# Sequence changes in a nanobody against a plasmid stabilization system protein

The target was a plasmid stabilization system protein from Bacteria candidate phyla.

Target sequence: MELRFRESAVVDVRTFVTSYIEGFFELYSDTGIWSEDAILQNVFSNGEKLFRDLYDAIEMQLSGSRVLGRKKLDRGWYECRFRSGTRLIIVYYSEDKKARIRWIESMHIERKPIIF

Starting nanobody, numbered sequentially: QVQLQESGGGLVQAGGSLRLTCALSERDVFPLIMGWFRQPPGKEREFVASLIVGIGRTHYTDSVKGRFTISRDNAENTLYLQMNSLKTEDTAVYYCAALVLRGKIPVDGLHYWGQGTQVTVSS

A model of the two together, with the target as the first chain:
Amino acid sequence: MELRFRESAVVDVRTFVTSYIEGFFELYSDTGIWSEDAILQNVFSNGEKLFRDLYDAIEMQLSGSRVLGRKKLDRGWYECRFRSGTRLIIVYYSEDKKARIRWIESMHIERKPIIF
Amino acid sequence: QVQLQESGGGLVQAGGSLRLTCALSERDVFPLIMGWFRQPPGKEREFVASLIVGIGRTHYTDSVKGRFTISRDNAENTLYLQMNSLKTEDTAVYYCAALVLRGKIPVDGLHYWGQGTQVTVSS
Repeated sequence: MELRFRESAVVDVRTFVTSYIEGFFELYSDTGIWSEDAILQNVFSNGEKLFRDLYDAIEMQLSGSRVLGRKKLDRGWYECRFRSGTRLIIVYYSEDKKARIRWIESMHIERKPIIF
Repeated sequence: QVQLQESGGGLVQAGGSLRLTCALSERDVFPLIMGWFRQPPGKEREFVASLIVGIGRTHYTDSVKGRFTISRDNAENTLYLQMNSLKTEDTAVYYCAALVLRGKIPVDGLHYWGQGTQVTVSS
């Protein structure tokens, strides 16, 4: 099935990734160990890696014709809980079987301390 | 495919101003962080300014603080760099960059660069 994000889920992912990037700047911007250029290149590399890993985990869990371990919710939604590495991810989704689209309606992404 | 298009470069006298524009031309692309980098003649590409979308936090390299302002038009998905009080050392090719969220899986890439726009500051 095709995976697509509702705007509410886009907001959830954006909030998580921007909070991660923000935390990186706050934690390391005043250390004197890295230049601002090095911090920003690291933020781009690590932020892209983190975000790519999130996409890969969602695709692996939710792109098949059948989603194992899903929990049926009210209103025709489903809950899928899984890990990307040590990070807990909860996806709330709906299905448009006629269009063959699985809509990611919202997400919870566990926040963890930033590790290099 | 996601494309970033820079414009607004050119030749300007020292003390002058230029405004660089970077347009993101793809639907269902949601920027996370956008920024400007520059490559002076014979030197490595260096950070200039960045903006974290949503919270709006900006970062500037020391040599441009107080002279350059990064901003974004949310409605148009357009990034700006206002460059005031230009100096000859600001001469470089300026690149727009973005880390983006895509609204659909699978994706080809999340990190994009423009082709660059030349800024030349004459004395």

All structures, and the effects of all changes, came from computational prediction rather than measurement.

## Mutant 1

With glutamine in place of Pro31, valine in place of Gly103, tyrosine in place of Ile105 and lysine in place of His111, this mutant ranked worse than the parent sequence, here the starting nanobody. Ile105, in CDR3, had packed against target Leu3, Phe5 and Ile58 and made a backbone hydrogen bond to Leu3. Tyrosine lost these contacts, which its new hydrogen bond to target Asp56 may not have repaid.

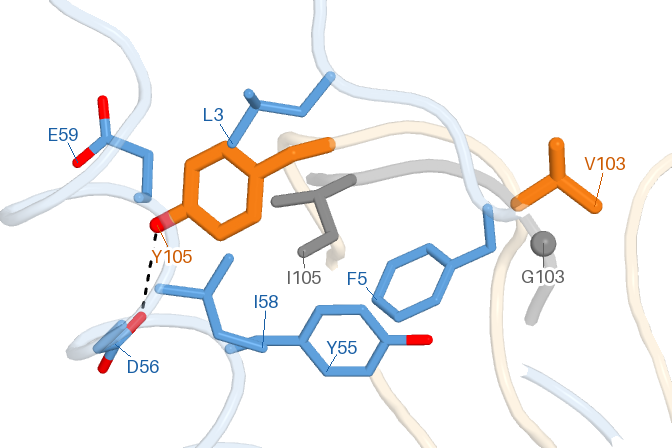
Tyr105 and Val103 with target Leu3, Phe5 and Asp56; old side chains are gray, new ones orange and target residues blue. Throughout, dashed lines are the polar contacts of just the one model drawn; a bond that most other predictions lack is treated as absent in the text.

## Mutant 2

Lysine in place of Ile52 and proline in place of Leu101 were predicted to weaken binding greatly. No reliable binding arrangement emerged. Ile52 had covered target Ile21, and Leu101 target Val10, Val13, Phe51 and Tyr55. Charge and a constrained backbone, respectively, may have disrupted these hydrophobic contacts.

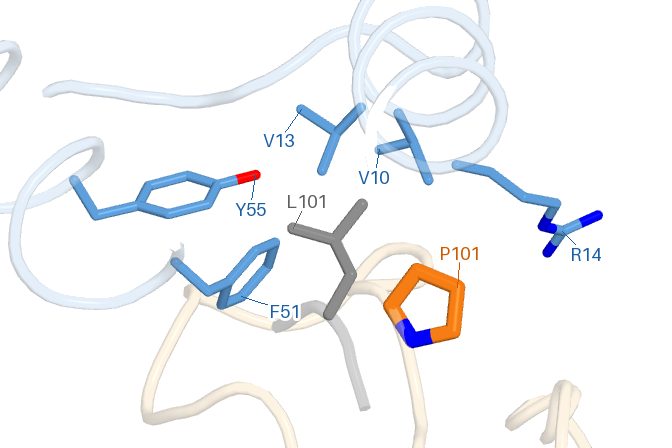
Proline at 101 with target Val10, Val13, Phe51 and Tyr55.

## Mutant 3

Predicted affinity rose with tyrosine in place of Phe30 and aspartate in place of Val53, and this mutant became the parent sequence. Tyr30 preserved CDR1's packing against target Val10. In CDR2, valine had only grazed target Arg14, whereas aspartate formed a salt bridge with it, a plausible source of the gain.

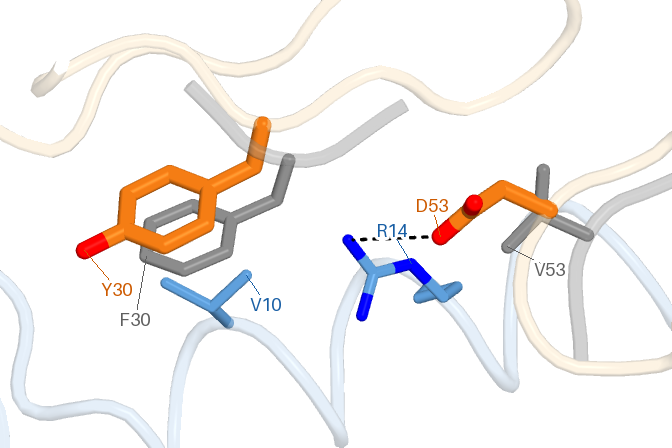
Tyr30 and Asp53 with target Val10 and Arg14.

## Mutant 4

Threonine in place of Ser50, proline in place of Asp53, phenylalanine in place of Ala97 and aspartate in place of Leu99 ranked far worse. Proline gave up the salt bridge to target Arg14. Asp99 lost leucine's packing against target Gly47, Glu48 and Phe51, a surface probably unwelcoming to negative charge.

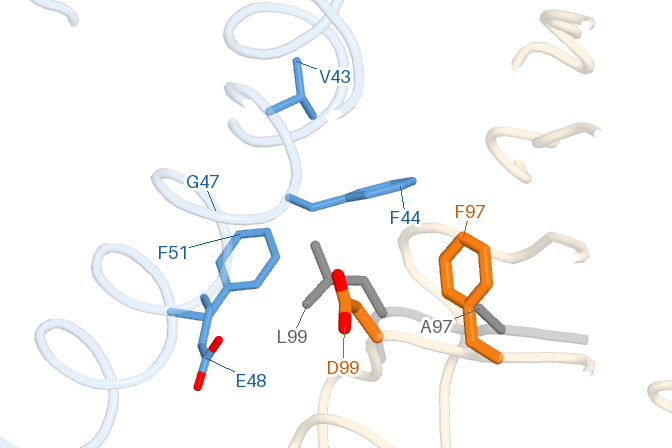
Asp99 and Phe97 with target Phe44, Glu48 and Phe51.

## Mutant 5

Threonine in place of Ala97 and methionine in place of Gly103 were predicted to be advantageous, and both entered the parent sequence. Thr97 still rested against target Phe44. Met103 kept glycine's backbone hydrogen bond to target Phe5, while its flexible side chain reached target Val10, perhaps burying more hydrophobic surface.

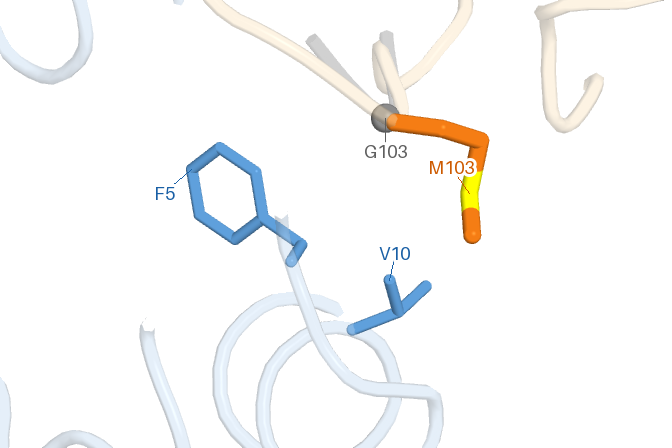
Met103 with target Phe5 and Val10.

## Mutant 6

Predicted affinity fell sharply with leucine in place of Gly109 and serine in place of His111. Leu109 gained packing against target Phe51, but the smaller Ser111 no longer packed against target Phe44. Binder Leu99 also lost target Val43 and Phe44, so the losses may have outweighed the gain.

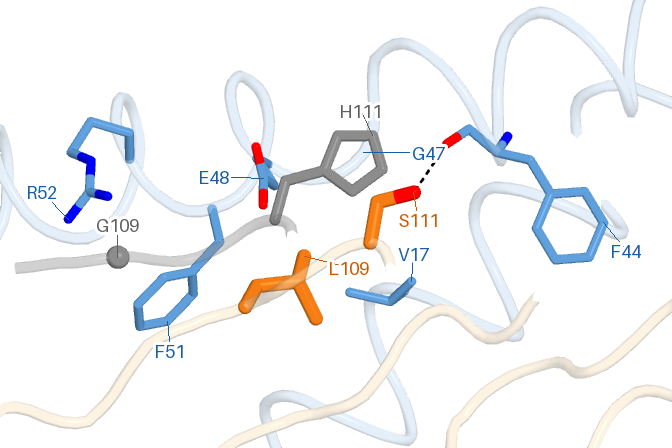
Ser111 and Leu109 with target Phe44, Glu48 and Phe51.

## Mutant 7

A mutant carrying leucine in place of Ile33, aspartate in place of Gly54 and serine in place of His111 ranked worse. Leu33 lost target Val43, and Ser111 lost target Phe44. Asp54 formed a salt bridge with target Arg14, but binder Asp53 lost its own, so the pairing merely moved.

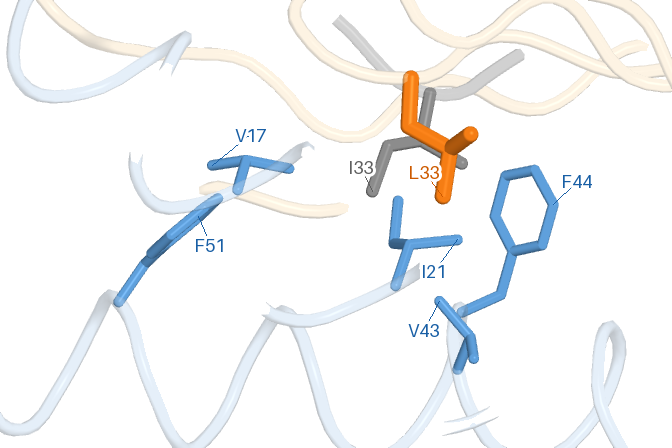
Leu33 with target Ile21, Val43 and Phe44.

## Mutant 8

Aspartate in place of Met34, tryptophan in place of Gly35, histidine in place of Ile55 and tyrosine in place of Thr97 were predicted to be severely damaging. Trp35 and Tyr97 both pressed against target Phe44, while binder Ile33 lost it, suggesting crowding. Position 34 usually faces a nanobody's core, where aspartate could also destabilize the fold.

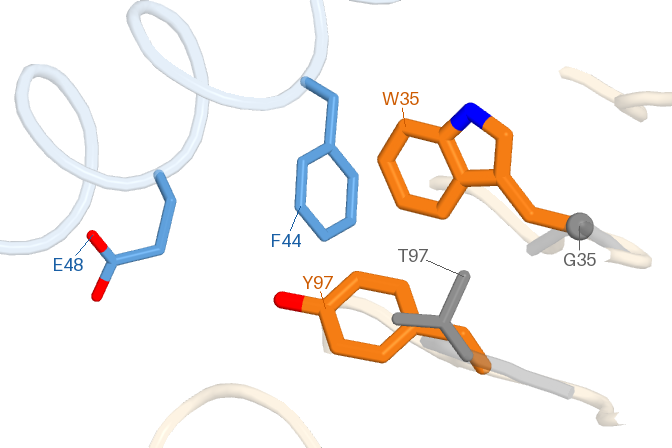
Tyr97 and Trp35 with target Phe44 and Glu48.

## Mutant 9

Leucine in place of both Ile33 and Gly109, glutamine in place of Leu110 and serine in place of His111 were predicted to strengthen binding, giving a new parent sequence. The nanobody shifted on the target. Gln110 surrendered leucine's packing against target Phe51, but Leu109 now covered that ring. Leu33 reached target Leu40, and Ser111 hydrogen-bonded to target Glu48. All but Gln110 had appeared in poorer mutants, so their value probably depended on the combination.

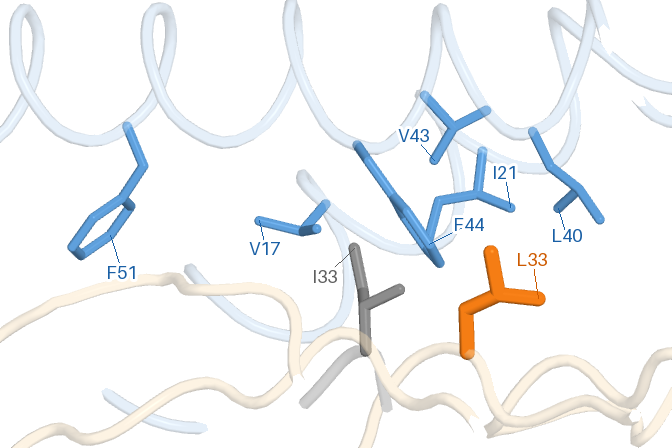
Leu33 with target Ile21, Leu40 and Phe44.

## Mutant 10

Restoring valine in place of Asp53 and leucine in place of Gln110 lowered predicted affinity steeply. The salt bridge to target Arg14 disappeared, and Leu110 only brushed target Glu48 without recovering its earlier packing. A charged pair thus seemed to be lost with little in return.

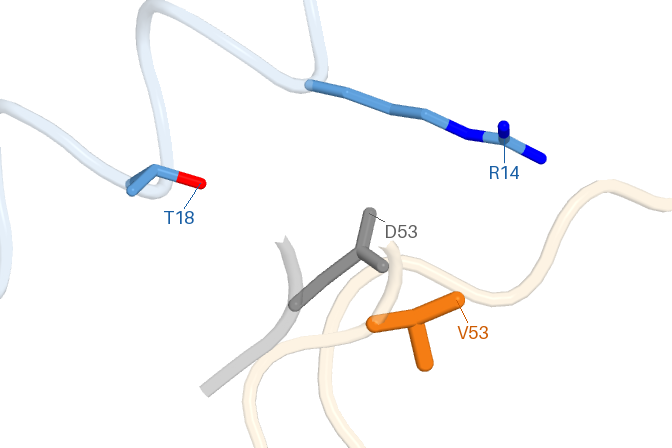
Val53 with target Arg14 and Thr18.

## Mutant 11

Glutamate in place of Tyr30, threonine in place of Asp53 and phenylalanine in place of both Leu99 and Leu101 ranked far worse. Glu30 took over the salt bridge to target Arg14, and Phe99 broadened its hydrophobic contacts. However, the nanobody moved, and its Leu33 and Phe37 lost target Leu40. The contacts did not clearly explain so large a decline.

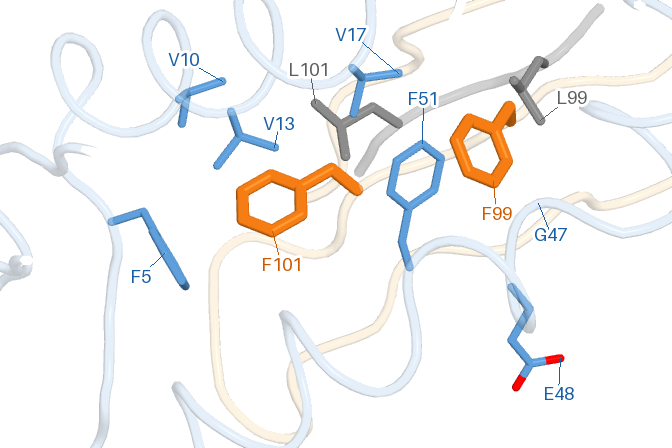
Phe99 and Phe101 with target Val13, Val17 and Phe51.

## Mutant 12

Binding was predicted to weaken with valine in place of Asp53, threonine in place of both Arg57 and Asp108, and leucine in place of Val107. Leu107 added packing against target Phe5, but CDR2 lost its salt bridges to target Arg14 and Glu22, probably the greater cost.

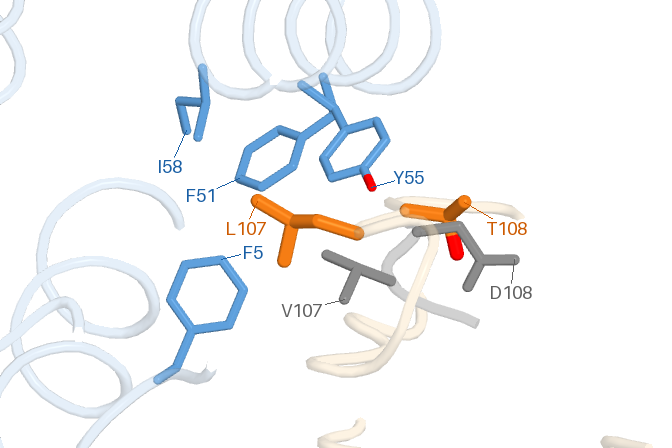
Leu107 and Thr108 with target Phe5, Phe51 and Tyr55.

## Mutant 13

With aspartate in place of both Pro31 and Gly54, and proline in place of Ile105, the mutant ranked better and became the parent sequence. Positions 31 and 105 made no lasting target contact before or after. Asp54 hydrogen-bonded to target Thr18, rather than taking Arg14 as in mutant 7, and framework residues Phe37 and Arg45 gained packing against target Glu36. Either addition could have helped.

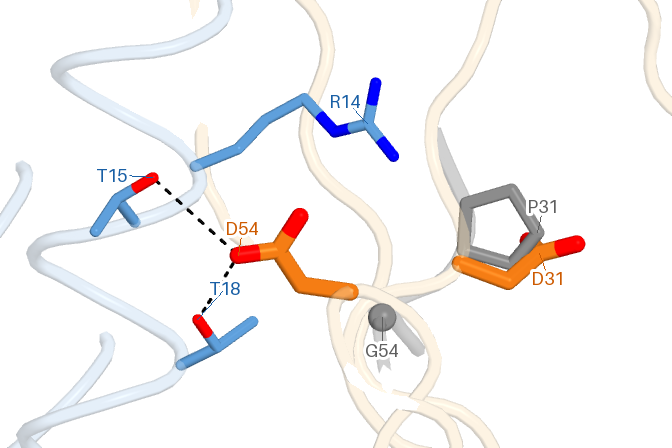
Asp54 and Asp31 with target Arg14 and Thr18.

## Mutant 14

Tyrosine in place of Leu99, alanine in place of Leu101 and threonine in place of Val107 were predicted to be highly damaging. The complex could not be modelled reliably. The original aliphatic side chains had covered target Ile21, Val13, Phe51 and Tyr55, which bulkier, shorter or more polar replacements may have fitted poorly.

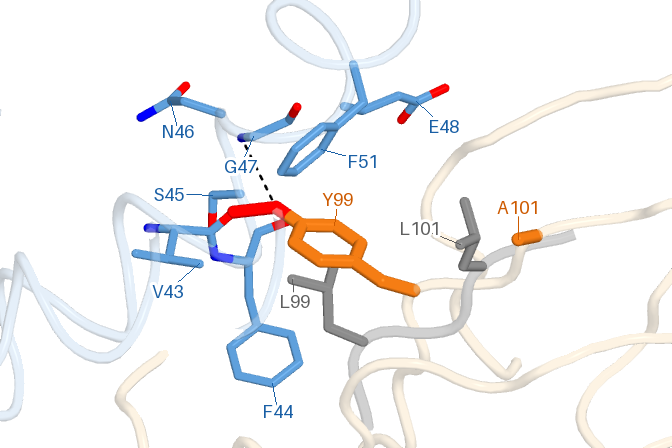
Tyr99 and Ala101 with target Phe44, Gly47 and Phe51.

## Mutant 15

Predicted affinity dropped markedly with methionine in place of Leu32, valine in place of Ile52, tryptophan in place of Thr97 and arginine in place of Leu109. The nanobody shifted. Met32 lost target Val17 and Thr18, Val52 also lost Thr18, and Arg109 left target Phe51. Packing thus thinned at several sites, plausibly explaining the result.

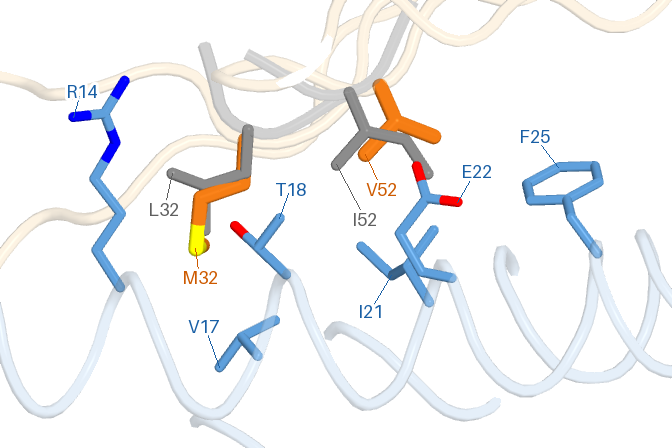
Met32 and Val52 with target Val17, Thr18 and Ile21.

## Mutant 16

Tryptophan in place of Tyr30, aspartate in place of Leu33 and tyrosine in place of Ser111 ranked worse. Trp30 kept tyrosine's contacts, but Tyr111 lost serine's side-chain hydrogen bond to target Glu48. Asp33 scarcely reached target Ile21, Phe25 and Phe44, a hydrophobic patch that had held leucine and offered a carboxylate no partner.

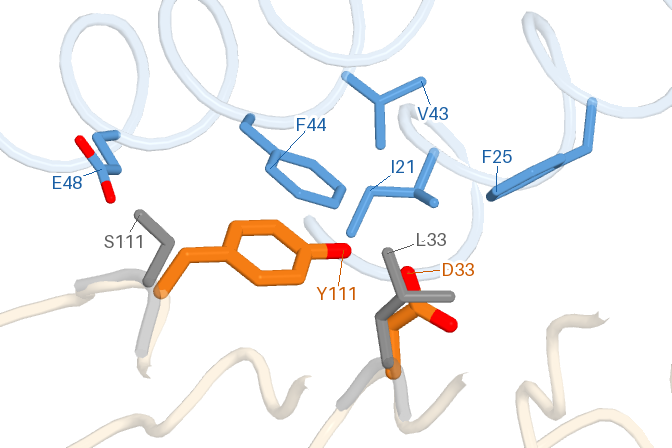
Tyr111 and Asp33 with target Ile21, Phe25, Phe44 and Glu48.

## Mutant 17

Arginine in place of Tyr30 and serine in place of Asp54 were predicted to weaken binding substantially. Arg30 lost target Val10 and brought positive charge beside target Arg14, probably causing repulsion. Ser54 did not keep the hydrogen bond to target Thr18.

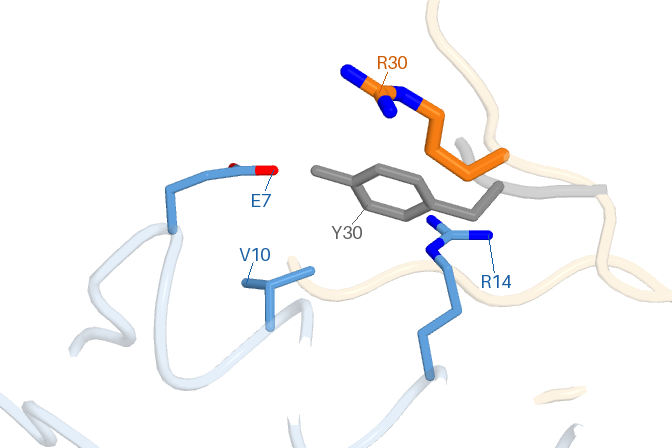
Arg30 with target Val10 and Arg14.

## Mutant 18

Glutamate in place of Ile52 and lysine in place of Leu101 ranked far worse. No dependable complex was obtained. Both changes put charge where hydrophobic side chains had packed: Ile52 against target Ile21 and the acidic Glu22, and Leu101 against target Val13 and Phe51. The cost of burying charge was a likely cause.

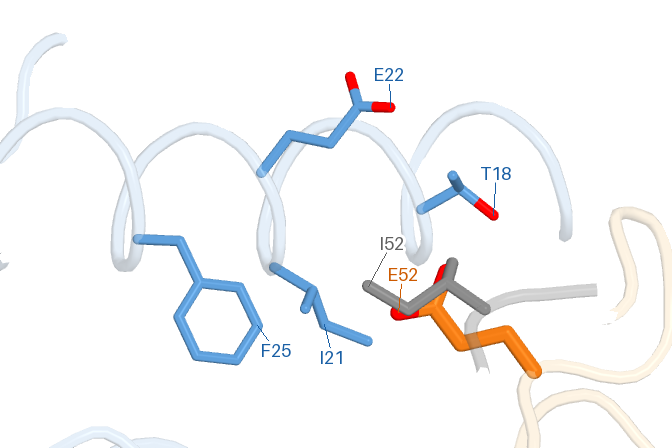
Glu52 with target Thr18, Ile21 and Glu22.

## What the predictions favored

Mutant 13 was the best overall. It combined the changes from mutants 3, 5, 9 and 13, ranked far better than the starting nanobody and had a confidently predicted interface.

Final sequence: QVQLQESGGGLVQAGGSLRLTCALSERDVYDLLMGWFRQPPGKEREFVASLIDDIGRTHYTDSVKGRFTISRDNAENTLYLQMNSLKTEDTAVYYCTALVLRMKPPVDLQSYWGQGTQVTVSS

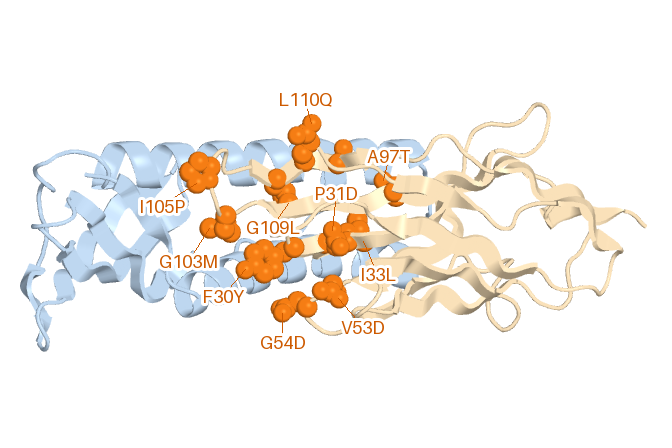
The final complex, with the target pale blue, the binder pale orange and side chains differing from the start as orange spheres.

Because changes always came in groups, individual preferences remained inferences. The predictions favored hydrophobic coverage of the target's helices: binder Leu32 against target Val17; binder Leu33, Ile52 and Leu99 against target Ile21; and binder Leu101, Met103, Val107 and Leu109 around target Phe51. Binder Tyr30 covered target Val10, the compact Thr97 met target Phe44, and framework Phe47 lay against target Phe25 and Trp34.

Around this packing, they favored matched polar partners: binder Asp53 with target Arg14, Asp54 with target Thr18, Arg57 with target Glu22, Arg45 with target Glu36 and Ser111 with target Glu48. They disfavored combinations that removed Asp53, placed charge at binder positions 33, 52, 99 or 101, put an aromatic ring at 97, or set a positive side chain beside target Arg14.